# Nanobody mutations against a Methylobacterium DUF6894 domain-containing protein

Target sequence: MPRFFIDTFDSIVAIDDVGCELPDEAAVREVVRKTLADMLGAEHKGRPAAQYRAEVRDEAGRSILTASVLIVIDKAPERKAAEASEQRGS

Starting nanobody, numbered sequentially along the chain: EVQLVESGGGLVQPGGSLTLSCAASGFTFSSYNMAWYRQAPGKKRELVAGVLIAGYIDYMDSVKGRFTISRDNAKNSVYLQMNSLRAEDTAVYYCAASQFGFSNPAYWGQGTLVTVSS

This is the structural model for those sequences.
Amino acid sequence: MPRFFIDTFDSIVAIDDVGCELPDEAAVREVVRKTLADMLGAEHKGRPAAQYRAEVRDEAGRSILTASVLIVIDKAPERKAAEASEQRGS
Amino acid sequence: EVQLVESGGGLVQPGGSLTLSCAASGFTFSSYNMAWYRQAPGKKRELVAGVLIAGYIDYMDSVKGRFTISRDNAKNSVYLQMNSLRAEDTAVYYCAASQFGFSNPAYWGQGTLVTVSS
């Protein structure tokens, strides 16, 4: 069964030197998706944006896929009468 | 508070069997990859067996066919069935929980000693 190494990148770099045996790329995608989702749920400081990236390497050290998740939480723009007037004057 | 509590270690003859258990509390167990590591005196701690959240299982080569890892999310527990034990399996066995793969566990148990001796 092939072995894969999943490195993760956020504010710090975590290199996977252990790896895990997975039967195919569909399994790799499932694991990566879950990993990124868990990172997003665990890291919460009220920042307006966060990005997490994973890179999967095979036993030869070759990158076989990458995945990213980005979350942006912005305060809604204030809807003022002045802003509505500006839209008409464009 | 997070706890991982191992049990089931002890003295066993070569060729014997033991079942290790790890009871987890204080975190969402089903969201963590679970693994057993071991450390013999003077050696580096090494991954013995692991089970990923999605159910994928990994074993070190020397224990394949002899050891079986399982998890029970309803009981917040992970188990290691060890059969055909050898002197080289003598070590302190640790339960560990990781967010991604088996690298860099976020939580460790205190360990349970397994001694294989005639």
């Amino acid at each position: 069964m092939p072995r894969f190494f999943i490195d993760t990148f956020d504010s710090i770099v975590a290199i996977d030197d252990v790896g895990c045996e997975l039967p195919d790329e569909a399994a790799v995608r499932e694991v990566v998706r879950k990993t990124l989702a868990d990172m997003l749920g665990a890291e919460h400081k009220g920042r307006p944006a966060a990005q997490y990236r994973a890179e999967v390497r095979d036993e030869a050290g070759r990158s076989i896929l990458t995945a990213s998740v980005l979350i942006v939480i912005d305060k809604a723009p204030e809807r003022k009468a002045a802003e509505a007037s500006e839209q008409r004057g464009s | 508070e997070v706890q991982l509590v191992e049990s089931g270690g002890g003295l066993v003859q070569p060729g014997g069997s033991l079942t290790l258990s790890c009871a987890a509390s204080g975190f969402t167990f089903s969201s963590y990859n679970m693994a057993w590591y071991r450390q013999a005196p003077g050696k580096k701690r090494e991954l013995v067996a692991g089970v990923l959240i999605a159910g994928y299982i990994d074993y070190m080569d020397s224990v394949k066919g002899r050891f079986t890892i399982s998890r029970d999310n309803a009981k917040n527990s992970v188990y290691l069935q060890m059969n055909s034990l050898r002197a080289e399996d003598t070590a302190v066995y640790y339960c560990a929980a990781s967010q991604f793969g088996f690298s860099n566990p976020a939580y460790w148990g205190q360990g349970t000693l397994v001694t294989v001796s005639s």

None of these binders was made or assayed, so every structure and binding effect is a computed prediction.

## CDR3 positions 102 and 103

Step 1. Imagine the starting binder, our first parent, with the mutations F102I and S103K. How does its affinity compare?

Prediction: Affinity is lower, so the parent stays. In the parent, F102 rests against target C20, while S103 hydrogen-bonds to target D16 and the backbone of V18. The variant cannot be placed reliably, and either mutation could be responsible.

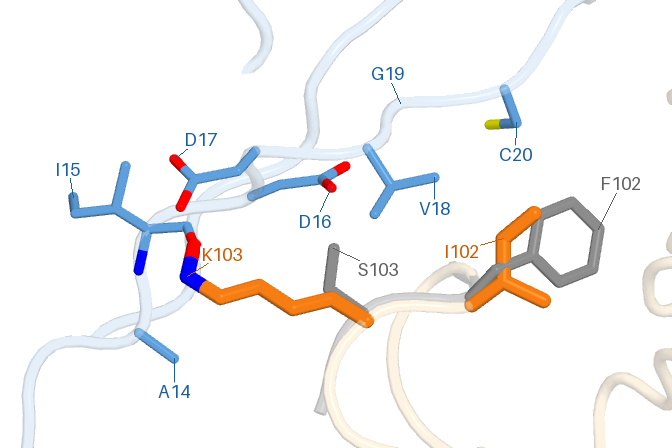
F102I and S103K beside target residues A14 to C20, with old side chains gray, new ones orange and target residues blue. Each close-up shows one of several predicted models, with close polar atoms joined by dashes; only those that persist from model to model count as bonds in the text.

## Around CDR2 position 56

Step 2. Do Y56E and N104T together tighten or loosen the complex?

Prediction: They loosen it and are dropped. Binder Y56 lies against target L22, P23, A27 and V31 and hydrogen-bonds to E30, whereas binder N104 only grazes the target. The new contacts are uncertain, but glutamate probably suits this largely nonpolar patch and its acidic edge poorly.

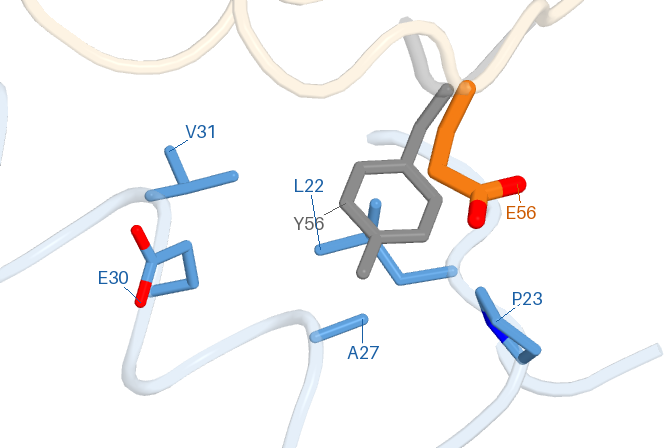
Y56E with target L22, P23, A27, E30 and V31.

Step 3. How does Y56L fare against the target compared with the parent?

Prediction: It fares worse and is set aside. No dependable pose emerges. Leucine is hydrophobic but lacks tyrosine's ring and hydroxyl, suggesting that nonpolar character alone is insufficient here.

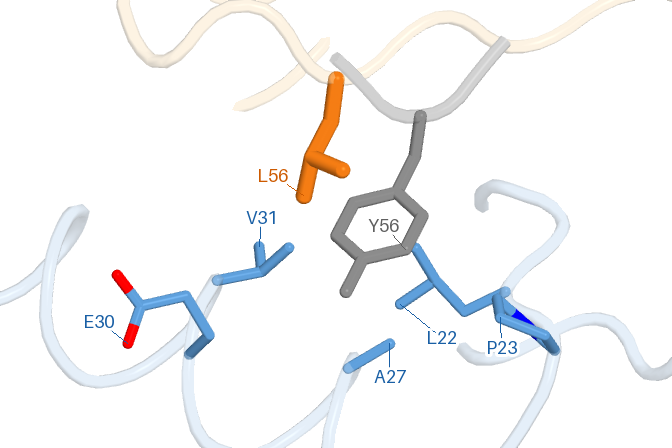
Y56L beside target L22, P23, A27, E30 and V31.

Step 4. Is S31D with Y56D affinity-enhancing, affinity-reducing or neutral?

Prediction: It is affinity-reducing, and the parent stands. The binding geometry is unresolved, but aspartate is unlikely to replace the binder tyrosine's broad packing. Binder S31 also brushes target D38, so an acid there could add repulsion.

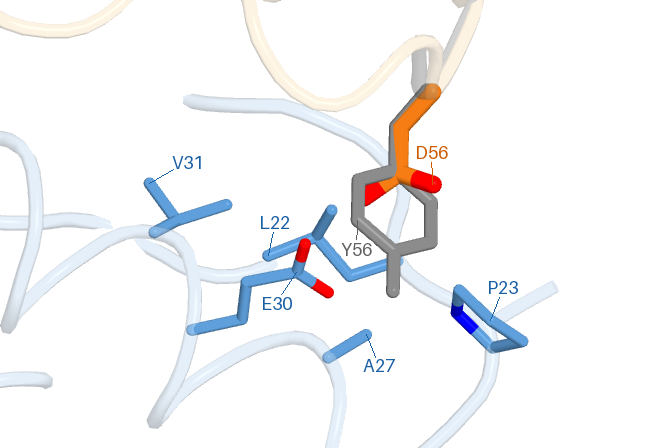
Y56D laid onto the parent's pose, with target L22, P23, A27, E30 and V31.

Step 5. Is Y56V plus D58Y a good or bad idea for binding?

Prediction: Binding drops, so neither is kept. Binder D58 forms a salt bridge with target R3 but sits near the like-charged target E21. Both that charge and the ring at binder position 56 disappear, and the model cannot settle how the variant binds.

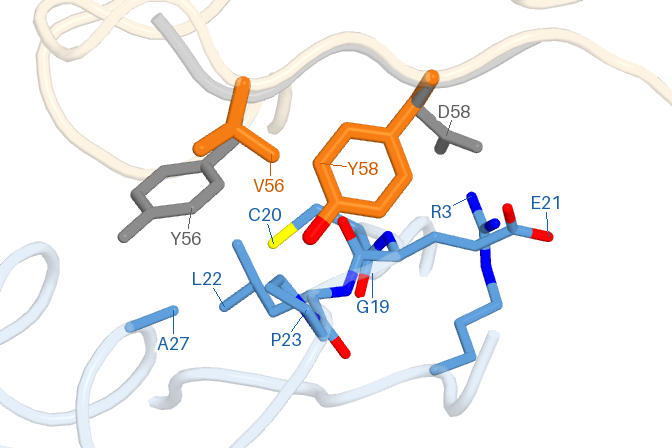
Y56V and D58Y laid onto the parent's pose, near target R3, E21, L22, P23 and A27.

## CDR3 and the target helix

Step 6. What does Q99R do to the interaction?

Prediction: It tightens the interaction, and this variant becomes the parent. Binder Q99 scarcely reaches target T35 and A42, whereas R99 lies against target M39. Binder L47 also gains contact with target V18, and binder F100 with target I6 and L36. No salt bridge appears, so arginine probably helps through the packing of its long side chain.

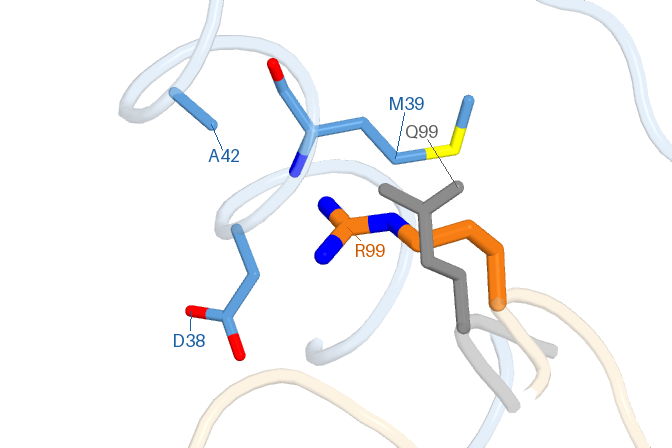
Q99R with target D38, M39 and A42.

## CDR2 and CDR3 along the target loop

Step 7. Suppose the parent acquires D58T and F102Y. How does its affinity compare?

Prediction: Affinity is higher, and both mutations carry forward. Binder T58 gives up the salt bridge to target R3 but hydrogen-bonds to the backbone of target E21, with no charge to repel it. Binder Y102 keeps contact with target C20 and adds V18, while binder N104 loses a hydrogen bond to the target I15 backbone. Neither mutation can be credited alone.

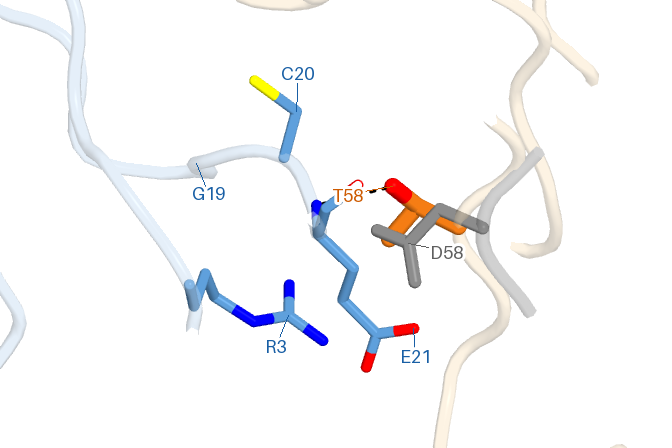
D58T with target R3, G19, C20 and E21.

Step 8. Does Y102T tighten or loosen the modelled complex?

Prediction: It loosens the complex greatly, so Y102 stays. The binder's ring covers target V18 and C20. Threonine is probably too small to do the same, although its placement is uncertain.

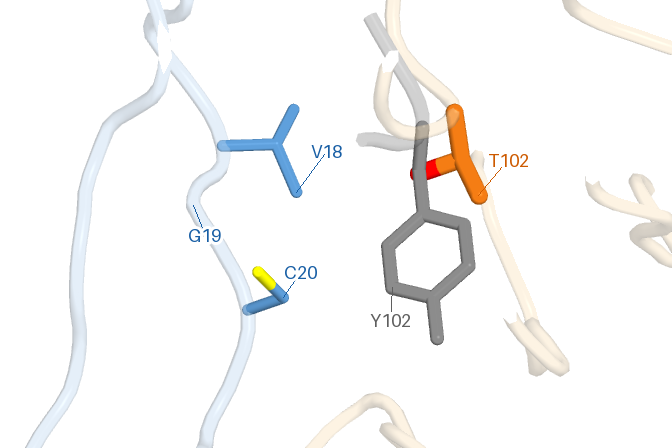
Y102T with target V18, G19 and C20.

Step 9. How does the Y56M variant fare relative to the parent?

Prediction: It fares far worse and is discarded. No trustworthy arrangement is found. Flexible methionine may be a poor substitute for the flat, rigid ring that spans target L22, P23, A27 and V31.

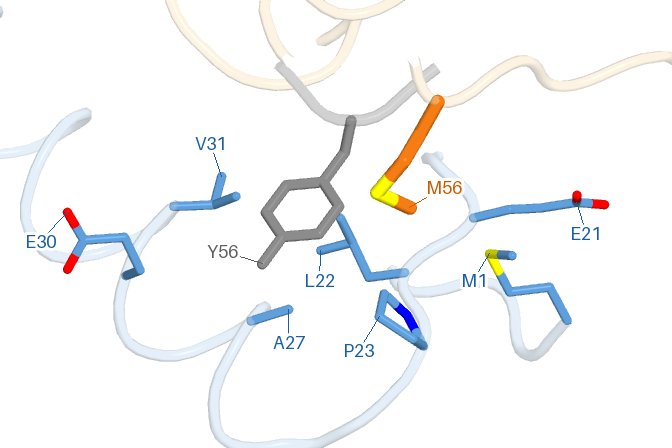
Y56M near target L22, P23, A27, E30 and V31.

Step 10. Would you class S103E as affinity-enhancing, affinity-reducing or neutral?

Prediction: It is strongly affinity-reducing, and serine is retained. Binder S103 touches and hydrogen-bonds to target D16. Glutamate instead puts a negative charge beside target D16 and D17, apparently trading a favorable contact for repulsion.

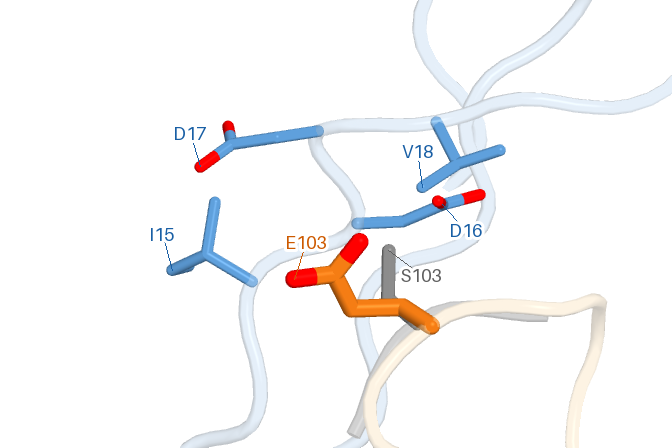
S103E with target I15, D16, D17 and V18.

Step 11. Is T58V with N104G good or bad for binding?

Prediction: Binding falls sharply, leaving the parent in place. Valine lacks the hydroxyl that lets binder T58 hydrogen-bond to the target E21 backbone. Binder N104 only skims target A14 and I15, but glycine could make CDR3 floppier. With paired mutations and no reliable pose, both explanations are tentative.

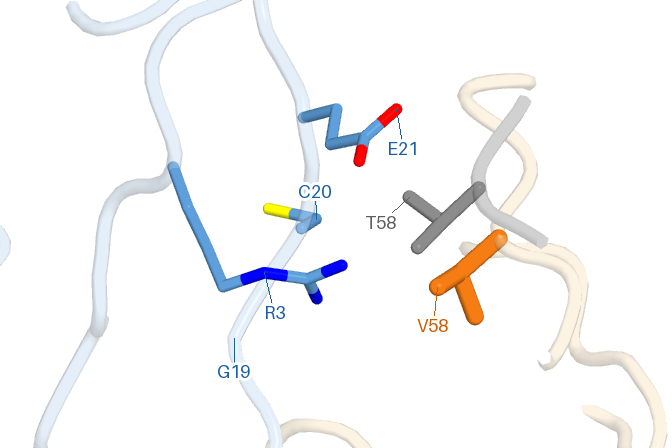
T58V with target R3, G19, C20 and E21.

## Around CDR3 position 100 and CDR1

Step 12. What do F100Y and Y102E do to the interaction?

Prediction: They loosen it severely and are not kept. Binder F100 nestles among target I6, T8, T35, L36 and M39, where an added hydroxyl may be hard to bury. Y102E removes the ring covering target V18 and C20. Either could matter, and the variant's contacts remain undetermined.

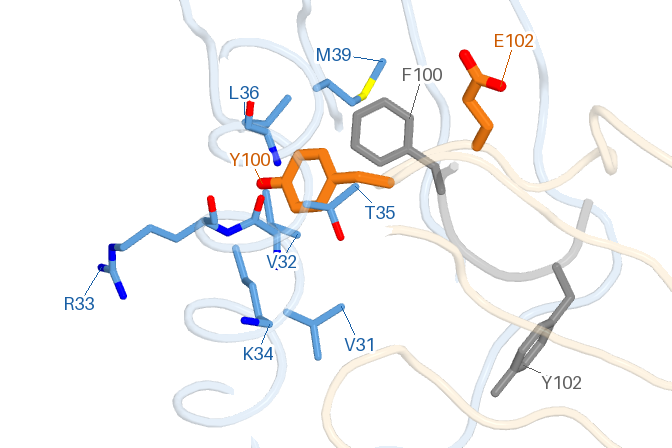
F100Y and Y102E laid onto the parent's pose, with target V31 to L36 and M39.

Step 13. Picture a binder differing from the parent only by F100L. How does its affinity compare?

Prediction: Affinity is comparable, and the parent keeps F100. Leucine still meets target T8, T35 and M39 but no longer reaches I6 or L36. A sizeable hydrophobic side chain seems sufficient here, even without a ring.

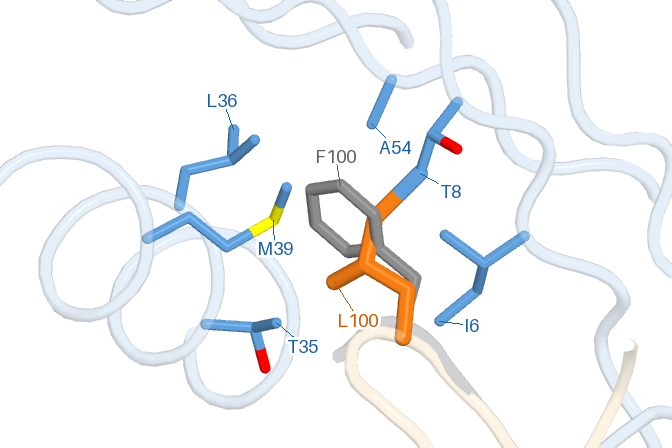
F100L with target I6, T8, T35, L36, M39 and A54.

Step 14. Does S31T make the complex tighter or looser?

Prediction: Neither, to any notable degree, so S31 remains. The binder's serine makes only glancing contact with target D38, and threonine finds no consistent partner. There appears to be little to lose.

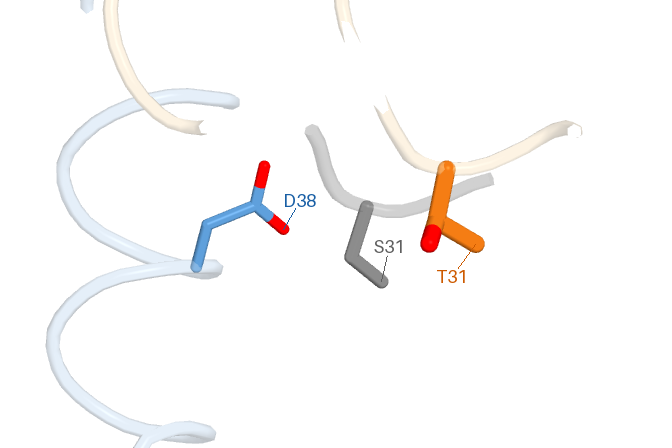
S31T beside target D38.

## CDR2 and the target helix

Step 15. How does a variant with L52A and Y56R fare beside the parent?

Prediction: It fares much worse and is dropped. Binder L52 presses against target C20 and V31, and binder Y56 covers the neighboring patch. The variant has no convincing fit. Alanine may leave a gap, and arginine may suit the nonpolar surface poorly despite nearby target E30.

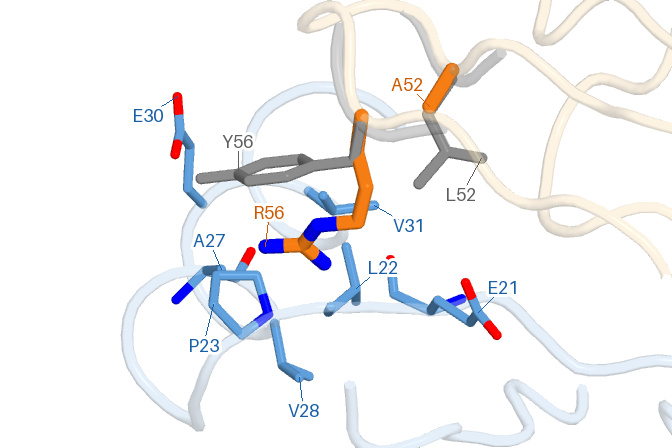
L52A and Y56R laid onto the parent's pose, near target L22, P23, A27, E30 and V31.

Step 16. Does A54L count as affinity-enhancing, affinity-reducing or neutral?

Prediction: It is strongly affinity-enhancing and joins the parent. The binder's alanine hardly reaches target E30, V31 and K34, while leucine packs against them. It probably fills spare room, using the nonpolar stems of the charged side chains as well as the valine.

Elsewhere, binder S31 gains a hydrogen bond to target D38, binder L52 reaches target L22, and binder F100 reaches target A54. Binder D61 no longer sits near the like-charged target E21, though binder Y56 loses its hydrogen bond to target E30.

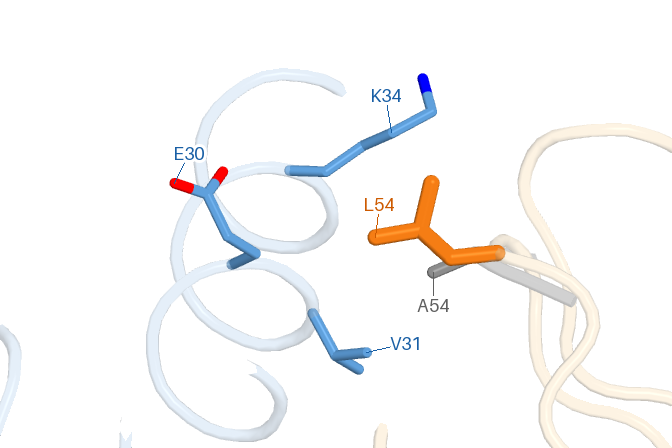
A54L with target E30, V31 and K34.

Step 17. Is Y56V on its own a good or bad idea for binding?

Prediction: Binding drops steeply, so tyrosine stays. Valine retains contact with target L22 but loses P23, A27 and V31, and binder L52 also loses target V31. The short side chain seems unable to span the target's loop and helix.

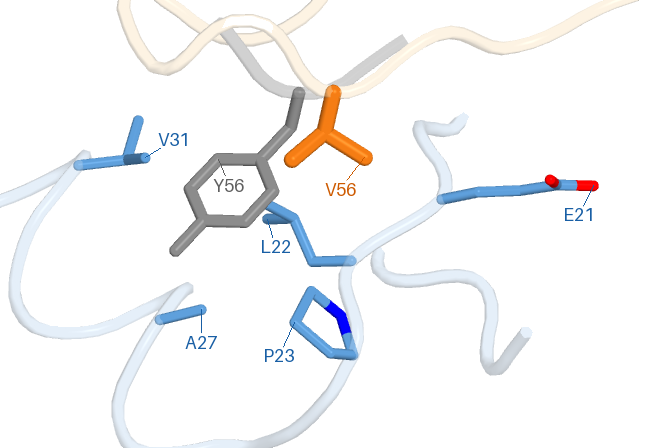
Y56V with target E21, L22, P23, A27 and V31.

## CDR3 positions 99 and 101

Step 18. What effect do R99S and G101M have on the interaction?

Prediction: They loosen it, and the parent is retained. Binder R99 lies against target T35 and M39, whereas serine merely brushes T35. Binder G101 only grazes target I6 and C20, while methionine packs against I6, V31 and T35.

Binder Y56 regains its hydrogen bond to target E30, binder T58 meets target C20, and the binder Y59 backbone hydrogen-bonds to target R3. However, binder S31 loses target D38 and binder L52 loses target L22. These mixed changes do not clearly explain the result.

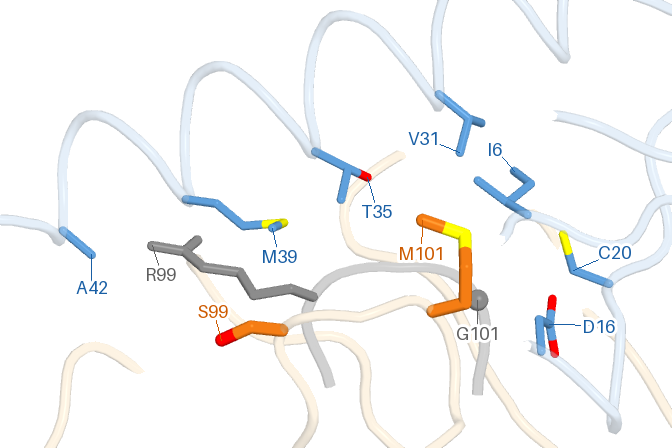
R99S and G101M near target I6, C20, V31, T35 and M39.

## The whole interface

The best design carries A54L, D58T, Q99R and F102Y. Its interface is confidently modelled, and it is predicted to bind far better than the starting nanobody.

Final sequence: EVQLVESGGGLVQPGGSLTLSCAASGFTFSSYNMAWYRQAPGKKRELVAGVLILGYITYMDSVKGRFTISRDNAKNSVYLQMNSLRAEDTAVYYCAASRFGYSNPAYWGQGTLVTVSS

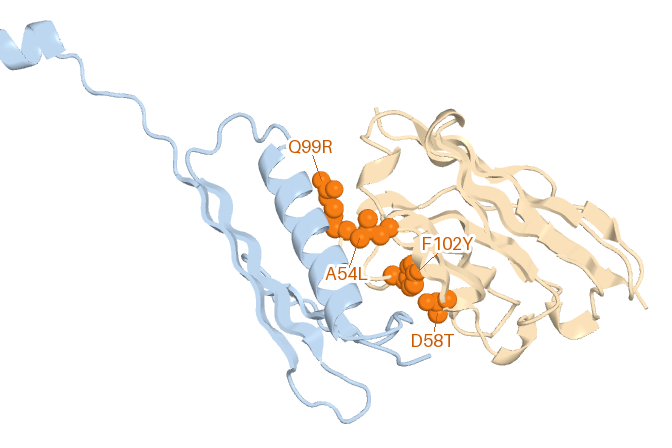
The final complex, with the target pale blue, the binder pale orange and side chains that differ from the start as orange spheres.

The predictions favor broad packing across the target's loop and helix. In CDR2, binder Y56 spans target L22, P23, A27 and V31, supported by binder L52 and a leucine at 54. Every variant replacing Y56 has weaker predicted binding. Its ring probably matters more than its hydrogen bond, which the best design lacks.

In CDR3, the predictions favor a long arginine at 99 against target M39, phenylalanine or leucine at 100, and an aromatic ring at 102 over target C20. Small, neutral hydroxyl side chains appear to suit binder positions 58 and 103, beside target E21 and D16 respectively, while binder K64 supplies a salt bridge to target E21.

They argue against removing the rings at binder positions 56 and 102, and against placing a negative charge at 103, next to target D16 and D17.